The site on this target, a YdhG-like domain-containing protein, posed a problem of mixed chemistry. Aromatic and aliphatic side chains, which a partner could bury, lay close to lysine, arginine and loop backbone, which needed polar partners or water. The binder was a nanobody (VHH) of 117 residues. All structures here, and every gain, loss or lack of effect, were computed rather than measured.

Target sequence: MAATPISVDAYLAEQPEATRAVLQRIRETIHRVLPETGEKISYAIPAVTLDGRAFMSFAGWKAHVSVYPVPEGDEAFDRAVEPYRSGRGTLKFPLGEPIPYDLIAQAAVRLAERERDR

Starting nanobody: QVQLAESGGGLVQPGGSLRLSCSASGGTDDILLMGWYRQAPGKQRELVASIFMEDGDKTNYADSVKGRFTISRDNVEKRVYLEMNNLKPEDTAVYYCNAPVNFRDYWGQGTQVTVSS

Co-folded model of the target and the binder:
Amino acid sequence: MAATPISVDAYLAEQPEATRAVLQRIRETIHRVLPETGEKISYAIPAVTLDGRAFMSFAGWKAHVSVYPVPEGDEAFDRAVEPYRSGRGTLKFPLGEPIPYDLIAQAAVRLAERERDR
Amino acid sequence: QVQLAESGGGLVQPGGSLRLSCSASGGTDDILLMGWYRQAPGKQRELVASIFMEDGDKTNYADSVKGRFTISRDNVEKRVYLEMNNLKPEDTAVYYCNAPVNFRDYWGQGTQVTVSS
Repeated sequence: MAATPISVDAYLAEQPEATRAVLQRIRETIHRVLPETGEKISYAIPAVTLDGRAFMSFAGWKAHVSVYPVPEGDEAFDRAVEPYRSGRGTLKFPLGEPIPYDLIAQAAVRLAERERDR
Repeated sequence: QVQLAESGGGLVQPGGSLRLSCSASGGTDDILLMGWYRQAPGKQRELVASIFMEDGDKTNYADSVKGRFTISRDNVEKRVYLEMNNLKPEDTAVYYCNAPVNFRDYWGQGTQVTVSS
């Protein structure tokens, strides 16, 4: 029964080591490809922001990490994310398998483009 | 789009108990967490309790209800429950079920809880 974390650093500190390492790399990858982005806690999990507005979030669970939401893309992108799709708006990545950081980066770029066009 | 339906509100004496229930339907696979907010007359809506659908051990409670209220969920049926014990007059409010999806909050219509002698 943990309180809502006050920062992304606080959220990550509460995660098991293997999960924390994956989430930290997701965080770093997104900021690397989108250096203008910030971060905050939204709905008790980390969110990536443009000008303070959340457009993407990620979280760790018992056996996987998740990314929200799933952007629209071209046919190749849509095909690449399909193995990870859960429902309409969730990508799930099992912790026991290689994590496709490049694909997550592609999702982040597409979501940022969508957010900028608002 | 998600629809939420609450039940279980009512009138109860101080020290009594109530159990609220909320069911979600429509696009429910993407619900990150479900929870309860409450709003008393003249006050802002405030979080009471929330629970992650993926991990029922990950909960959050307002300080004013800790030790008295318990949130739980059924991730298969997409239901959330709030067991309210040792109710006090200050718990009187309309209680709303909440479920965020893709940074958008969905709300039920609310259920009245009244704690009075």

Numbering ran sequentially along each chain, without an antibody scheme. Each step made two changes to the parent, the best design up to that point. Changed residues always belonged to the binder, and the residues they touched to the target.

Step 1 changed Leu33 to Phe in CDR1 and Pro100 to Asn in CDR3. Both original residues rested against the target's Tyr43. The pair was predicted to be strongly deleterious, and no reliable complex emerged. A bulkier neighbor and the loss of a rigid proline may have spoiled the fit around the tyrosine.

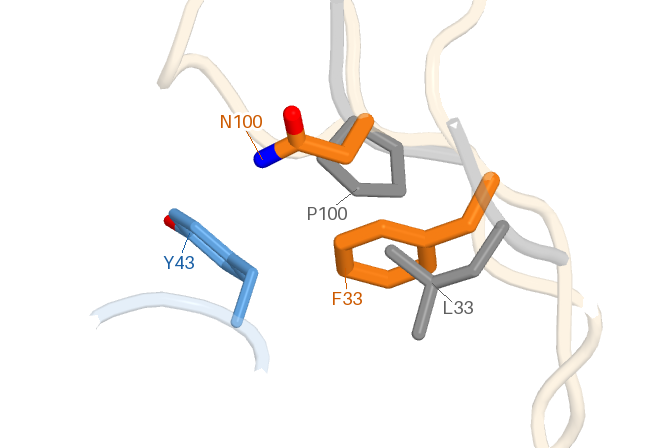
Leu33 to Phe and Pro100 to Asn beside target Tyr43, with old side chains gray, new ones orange and target residues blue. Dashes in these pictures mark polar contacts in a single prediction; the description keeps to bonds found in a majority of the models.

In step 2, Asp30 to Leu in CDR1 came with Phe103 to Val in CDR3. Asp30 had hydrogen-bonded to the target backbone at Arg88 and Gly89, while Phe103 had lain against Ala54, Phe55, Met56 and Ser57. The variant was predicted to bind far worse and could not be placed with confidence. Leucine's side chain cannot hydrogen-bond and valine covers less surface than a ring, so either could have been responsible.

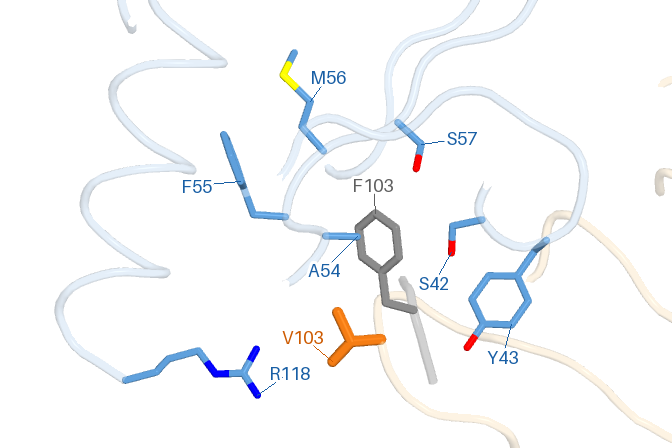
Phe103 to Val, with the target's Ala54, Phe55, Met56 and Ser57.

Step 3 combined Asp55 to Arg in CDR2, where the aspartate touched Trp61, with Asn102 to Phe in CDR3, where the asparagine touched Pro69. The modelled interface deteriorated. Arg55 only grazed Trp61, although Phe102 spread across Tyr68, Pro69 and Gly89. The charge reversal may have cost more than the added packing returned.

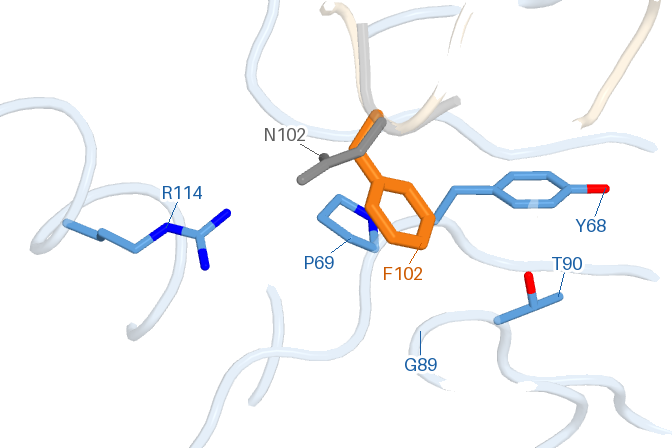
Asn102 to Phe near target Tyr68, Pro69 and Gly89.

Step 4 introduced Asp29 to Tyr in CDR1 and Pro100 to Trp. Asp29 had only brushed Gly87, whereas Pro100 sat against Tyr43. These changes were expected to reduce affinity sharply, and the binding mode became uncertain. Tryptophan was perhaps too large for the proline's place.

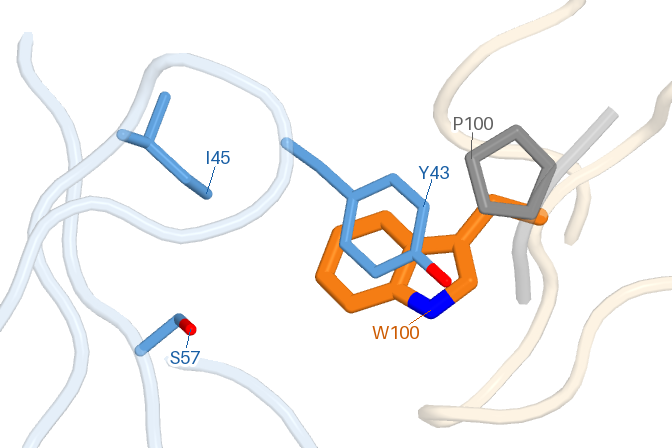
Pro100 to Trp, with target Tyr43, Ile45 and Ser57.

Asp55 to Tyr and Phe103 to Ser made up step 5, altering the contacts with Trp61 and with the target stretch from Ala54 to Ser57. Predicted binding was much worse, with no dependable arrangement of the chains. A small, polar serine was probably a poor substitute for the ring on this largely hydrophobic patch.

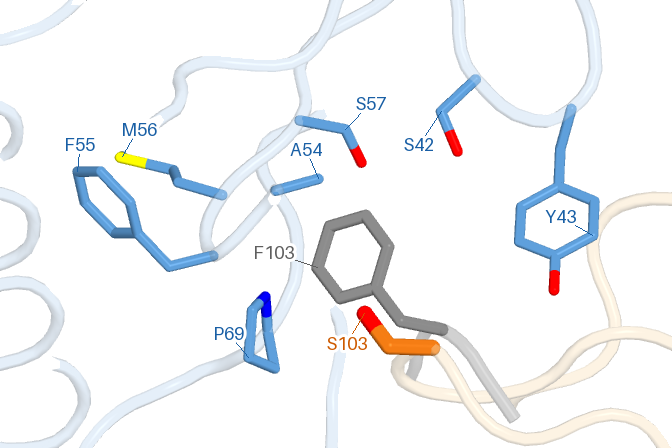
Phe103 to Ser, overlaid on the parent's pose, near target Ala54 to Ser57.

Step 6 changed Asp30 to Thr, at the hydrogen bonds to Arg88 and Gly89, and Phe103 to Met, at the patch around Met56. The modelled interface deteriorated severely, leaving no trustworthy contacts to inspect. Threonine kept polarity and methionine kept hydrophobicity, which suggested that charge or shape also mattered at one or both positions.

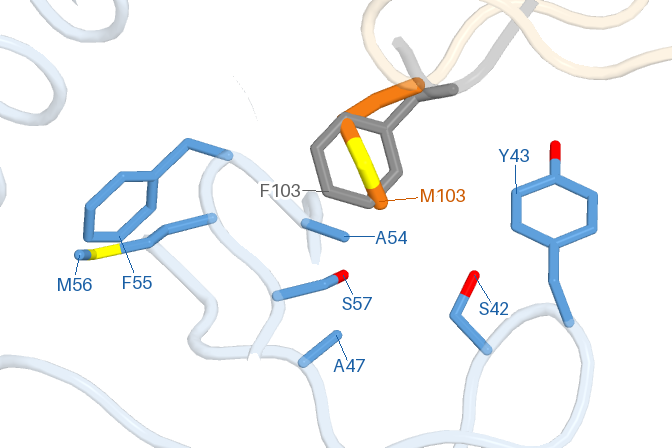
Phe103 to Met among target Tyr43, Ala47, Phe55 and Met56.

Step 7 paired Asp29 to Ser with Asp30 to Ile, replacing a marginal contact with Gly87 and the hydrogen bonds to Arg88 and Gly89. This was predicted to be highly deleterious. Ser29 found no lasting partner, and Ile30 merely leaned on Gly89. The binder's Leu32 also lost target Ile45, and its Glu54 lost a salt bridge to target Lys92. Removing the backbone hydrogen bonds probably loosened the surrounding interface.

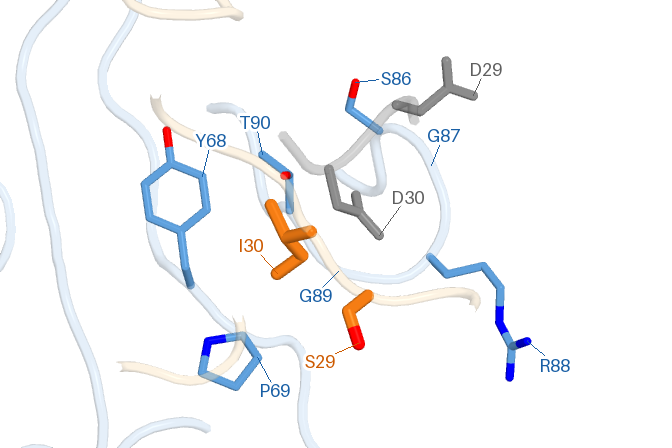
Asp29 to Ser and Asp30 to Ile beside the target loop from Ser86 to Thr90.

In step 8 the changes were Leu32 to Gly in CDR1 and Asp55 to Pro. Leu32 had nestled among Ile45, Trp61 and Tyr68, and Asp55 had also met Trp61. The variant was predicted to bind worse. Neither new residue held a steady contact, and the binder's framework Asn60 lost its hydrogen bond to target Thr4. Glycine presumably left the hydrophobic cluster uncovered, and proline may have distorted CDR2.

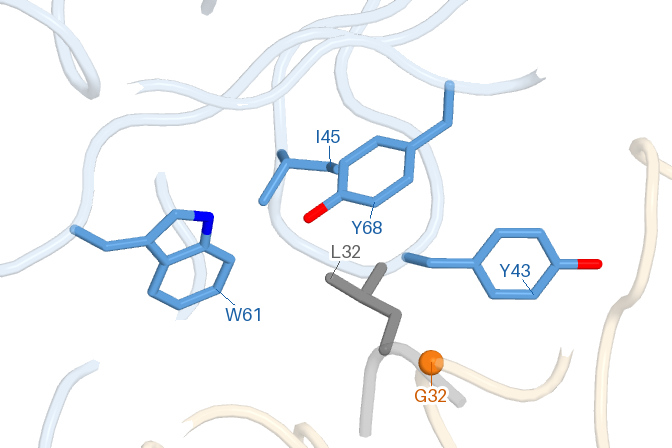
Leu32 to Gly, with target Ile45, Trp61 and Tyr68.

Step 9 took Asp30 to His and, in CDR2, Phe52 to Val. The aspartate had bonded to the Arg88 and Gly89 backbone, and the phenylalanine had covered Ala44, Ile45 and Trp61. A large reduction in affinity was expected, and the complex was poorly defined. Histidine lacked the negative charge and valine the broad ring, so two anchors may have weakened together.

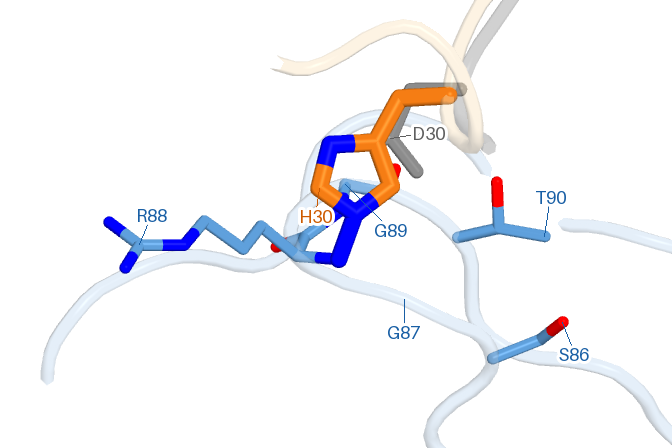
Asp30 to His near target Arg88 and Gly89.

Step 10 joined Asp29 to Glu, at the faint Gly87 contact, with Asp105 to Leu in CDR3. Asp105 had both touched Tyr43 and hydrogen-bonded to it. The modelled interface deteriorated greatly. Glu29 settled against Gly87 and Leu105 still met Tyr43, but without the hydrogen bond, whose loss was the likeliest cause.

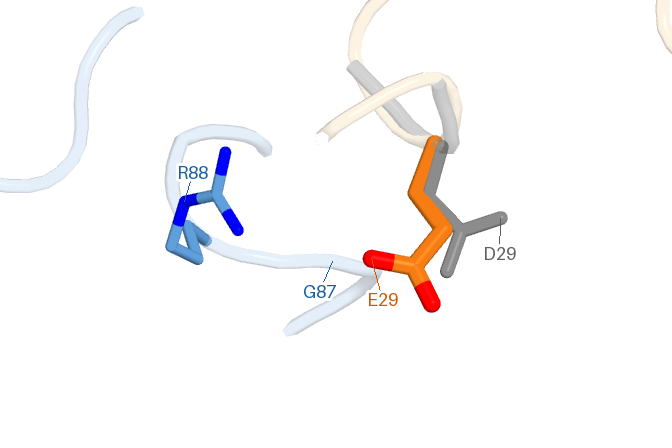
Asp29 to Glu beside target Gly87 and Arg88.

For step 11, Asp29 to Leu accompanied Pro100 to Phe, at the edge of Gly87 and against Tyr43 respectively. The design was predicted to bind far worse, and its position on the target was unresolved. As with asparagine and tryptophan, the missing proline may have left CDR3 less well shaped.

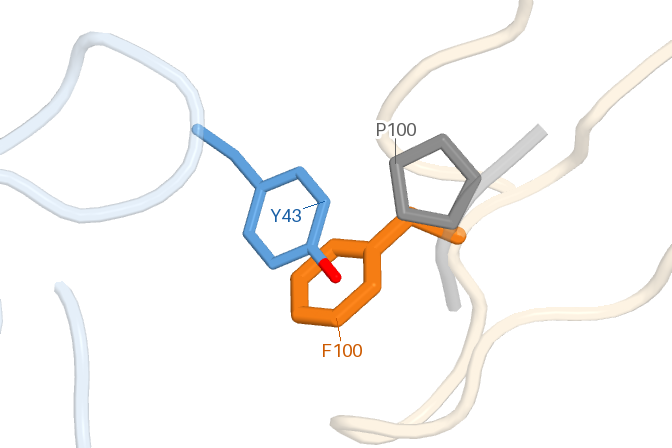
Pro100 to Phe next to target Tyr43.

Step 12 changed Asn102 to Tyr and Phe103 to Val, neighbors that had touched Pro69 and the Ala54 to Ser57 stretch. The pair was predicted to be very deleterious and gave no credible complex. An aromatic ring one position earlier apparently could not stand in for Phe103.

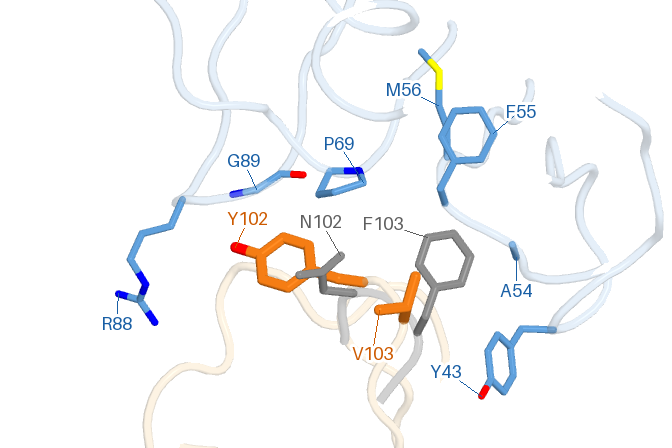
Asn102 to Tyr and Phe103 to Val, with target Phe55, Met56 and Pro69.

Leu32 to Ile and Asn102 to Thr followed in step 13. The leucine had contacted Ile45, Trp61 and Tyr68, and the asparagine Pro69. The changes were expected to reduce affinity. Ile32 kept Trp61 and Tyr68 but not Ile45, Thr102 had no persistent contact, and the binder's Asp30 lost its hydrogen bond to target Arg88. Branching close to the backbone, common to both new residues, may have shifted the loops.

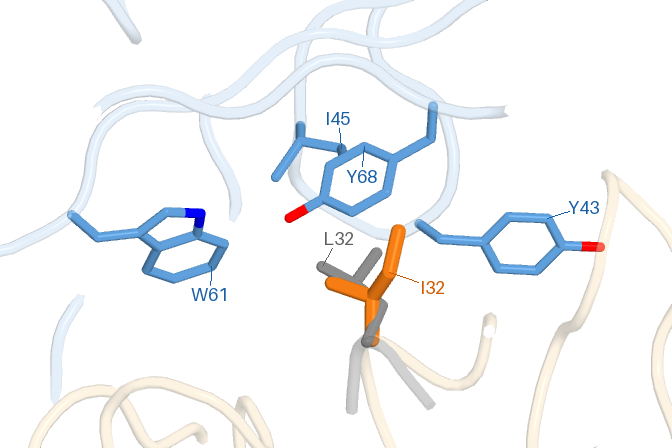
Leu32 to Ile among target Ile45, Trp61 and Tyr68.

Step 14 made Asp57 to Tyr, at a CDR2 position with no regular partner, and Phe103 to Asn, over the patch around Phe55. Predicted binding fell steeply, and no convincing model of the complex resulted. A polar amide was probably ill suited to that patch.

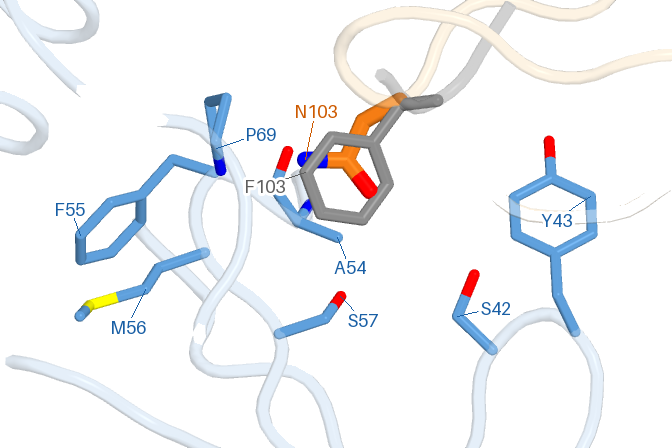
Phe103 to Asn beside target Ala54 to Ser57.

Step 15 changed Asp57 to Gly and Thr59 to Ile, both in CDR2. Asp57 had lacked a steady contact, and Thr59 had only skimmed Met1 and Ala2. The modelled interface improved, and this variant became the parent. Gly57 just reached Trp61 and Ile59 just reached Ala2, so the larger differences lay elsewhere. The binder's Asp55 left Trp61 and formed a backbone-to-backbone hydrogen bond with target Lys62, and its Lys58 gained a salt bridge to target Glu14, although its Leu32 lost Ile45. Glycine's flexibility may have let the loop resettle, but neither change was tested alone.

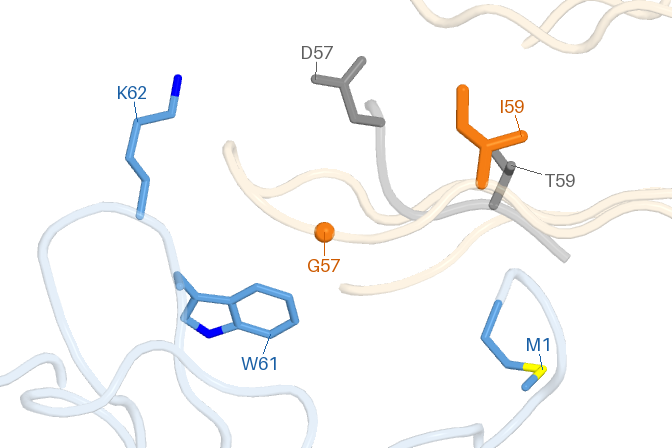
Asp57 to Gly and Thr59 to Ile, with target Met1, Trp61 and Lys62.

Step 16 combined Gly57 to Ser, at the light Trp61 contact, with Phe103 to Val, against Ala54 to Ser57 of the target. The variant was predicted to bind much worse than the new parent, and its placement was unreliable. Valine at 103 had now fared badly with three different companions, making it the likelier cause.

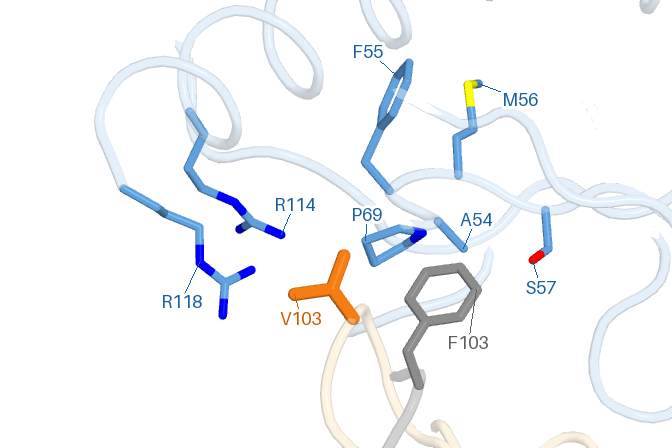
Phe103 to Val near target Phe55, Met56 and Pro69.

In step 17, Leu32 to Lys came with Ile59 to Trp. In the parent, Leu32 lay against Trp61 and Tyr68, while Ile59 hardly reached Ala2. The pair was predicted to be beneficial and was carried forward. Lys32 contacted Ile45 and Tyr68, giving up Trp61, and Trp59 rested on Met1. Lysine's long, unbranched chain could plausibly pack while keeping its charge in water, and the indole offered methionine a broad surface. Their separate contributions remained unknown.

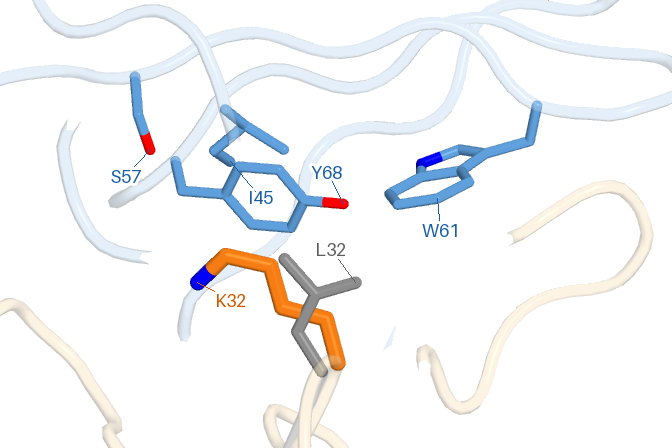
Leu32 to Lys, with target Ile45, Trp61 and Tyr68.

Step 18 changed Arg104 to Ser and Asp105 to Gly in CDR3. The arginine had been at the fringe of Tyr43, to which the aspartate hydrogen-bonded. The modelled interface deteriorated sharply. Both new residues only glanced Tyr43, the binder's Asp30 came away from target Arg88, and its Lys58 lost the salt bridge to target Glu14. Releasing the tyrosine may have let the whole nanobody shift.

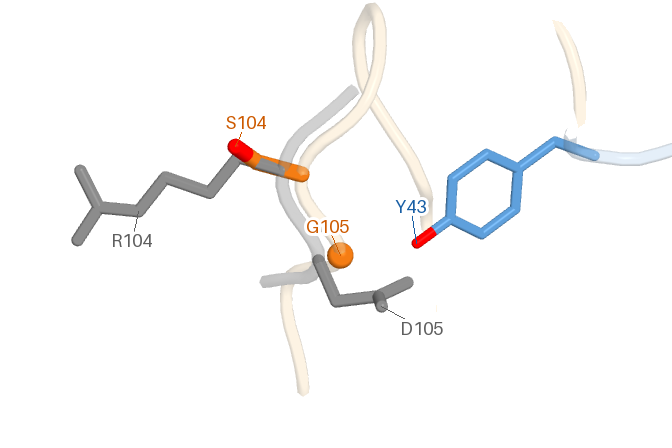
Arg104 to Ser and Asp105 to Gly beside target Tyr43.

Step 19 paired Phe52 to Tyr, against Ala44, Ile45 and Trp61, with Asp105 to Phe, at the hydrogen bond to Tyr43. This was expected to reduce affinity greatly, and no well-defined complex was obtained, so the parent stayed. Phenylalanine could not supply the hydrogen bond, and the added hydroxyl at 52 may have been awkward in nonpolar surroundings.

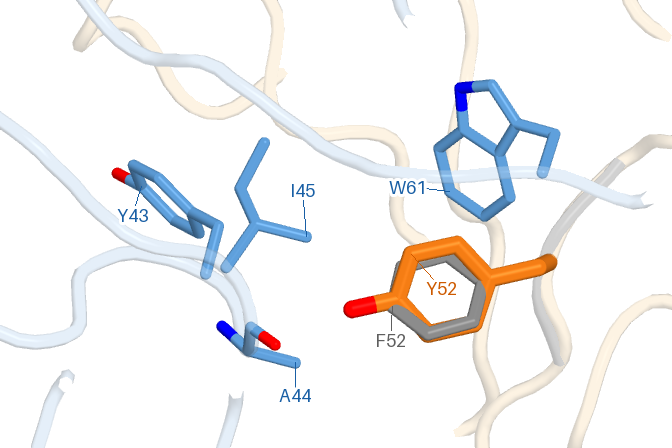
Phe52 to Tyr, overlaid on the parent's pose, near target Ala44, Ile45 and Trp61.

The best design overall came from step 17 and differed from the start by Leu32 to Lys, Asp57 to Gly and Thr59 to Trp. It was predicted to bind far better than the starting nanobody, with a confidently modelled interface.

Final nanobody: QVQLAESGGGLVQPGGSLRLSCSASGGTDDIKLMGWYRQAPGKQRELVASIFMEDGGKWNYADSVKGRFTISRDNVEKRVYLEMNNLKPEDTAVYYCNAPVNFRDYWGQGTQVTVSS

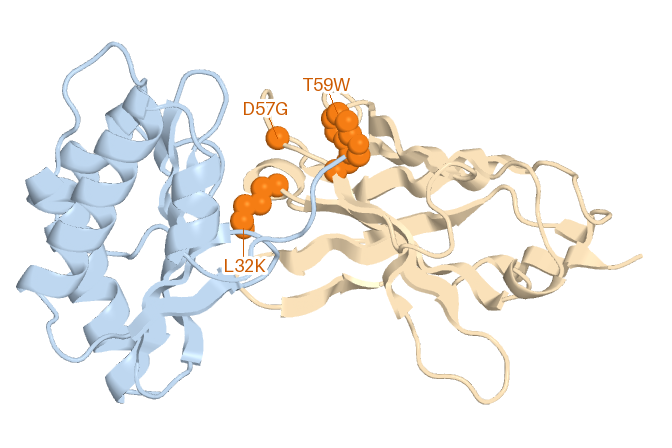
The whole final complex, with the target pale blue, the binder pale orange and side chains that differ from the start as orange spheres.

Because changes always came in pairs, the preferences at single positions were inferred. The predictions favored a binder with phenylalanine at 103, against the target's Ala54 to Ser57, and at 52, against Ala44, Ile45 and Trp61. They favored aspartate at 30, bonded to the backbone of target Arg88 and Gly89, and at 105, bonded to target Tyr43, with the binder's Leu33 and Pro100 flanking that tyrosine. Every variant that replaced one of these residues was predicted to bind far worse.

The computed gains came with a flexible glycine at 57, a large aromatic at 59 beside target Met1, and a long side chain at 32 reaching target Ile45 and Tyr68. The favored design also kept the binder's Asp55 and Asn102, and held salt bridges from its Glu54 to target Lys92 and its Lys58 to target Glu14. The predictions argued against shrinking the phenylalanines, stripping the side chain from 32, replacing the proline, or trading a hydrogen-bonding aspartate for hydrophobic bulk.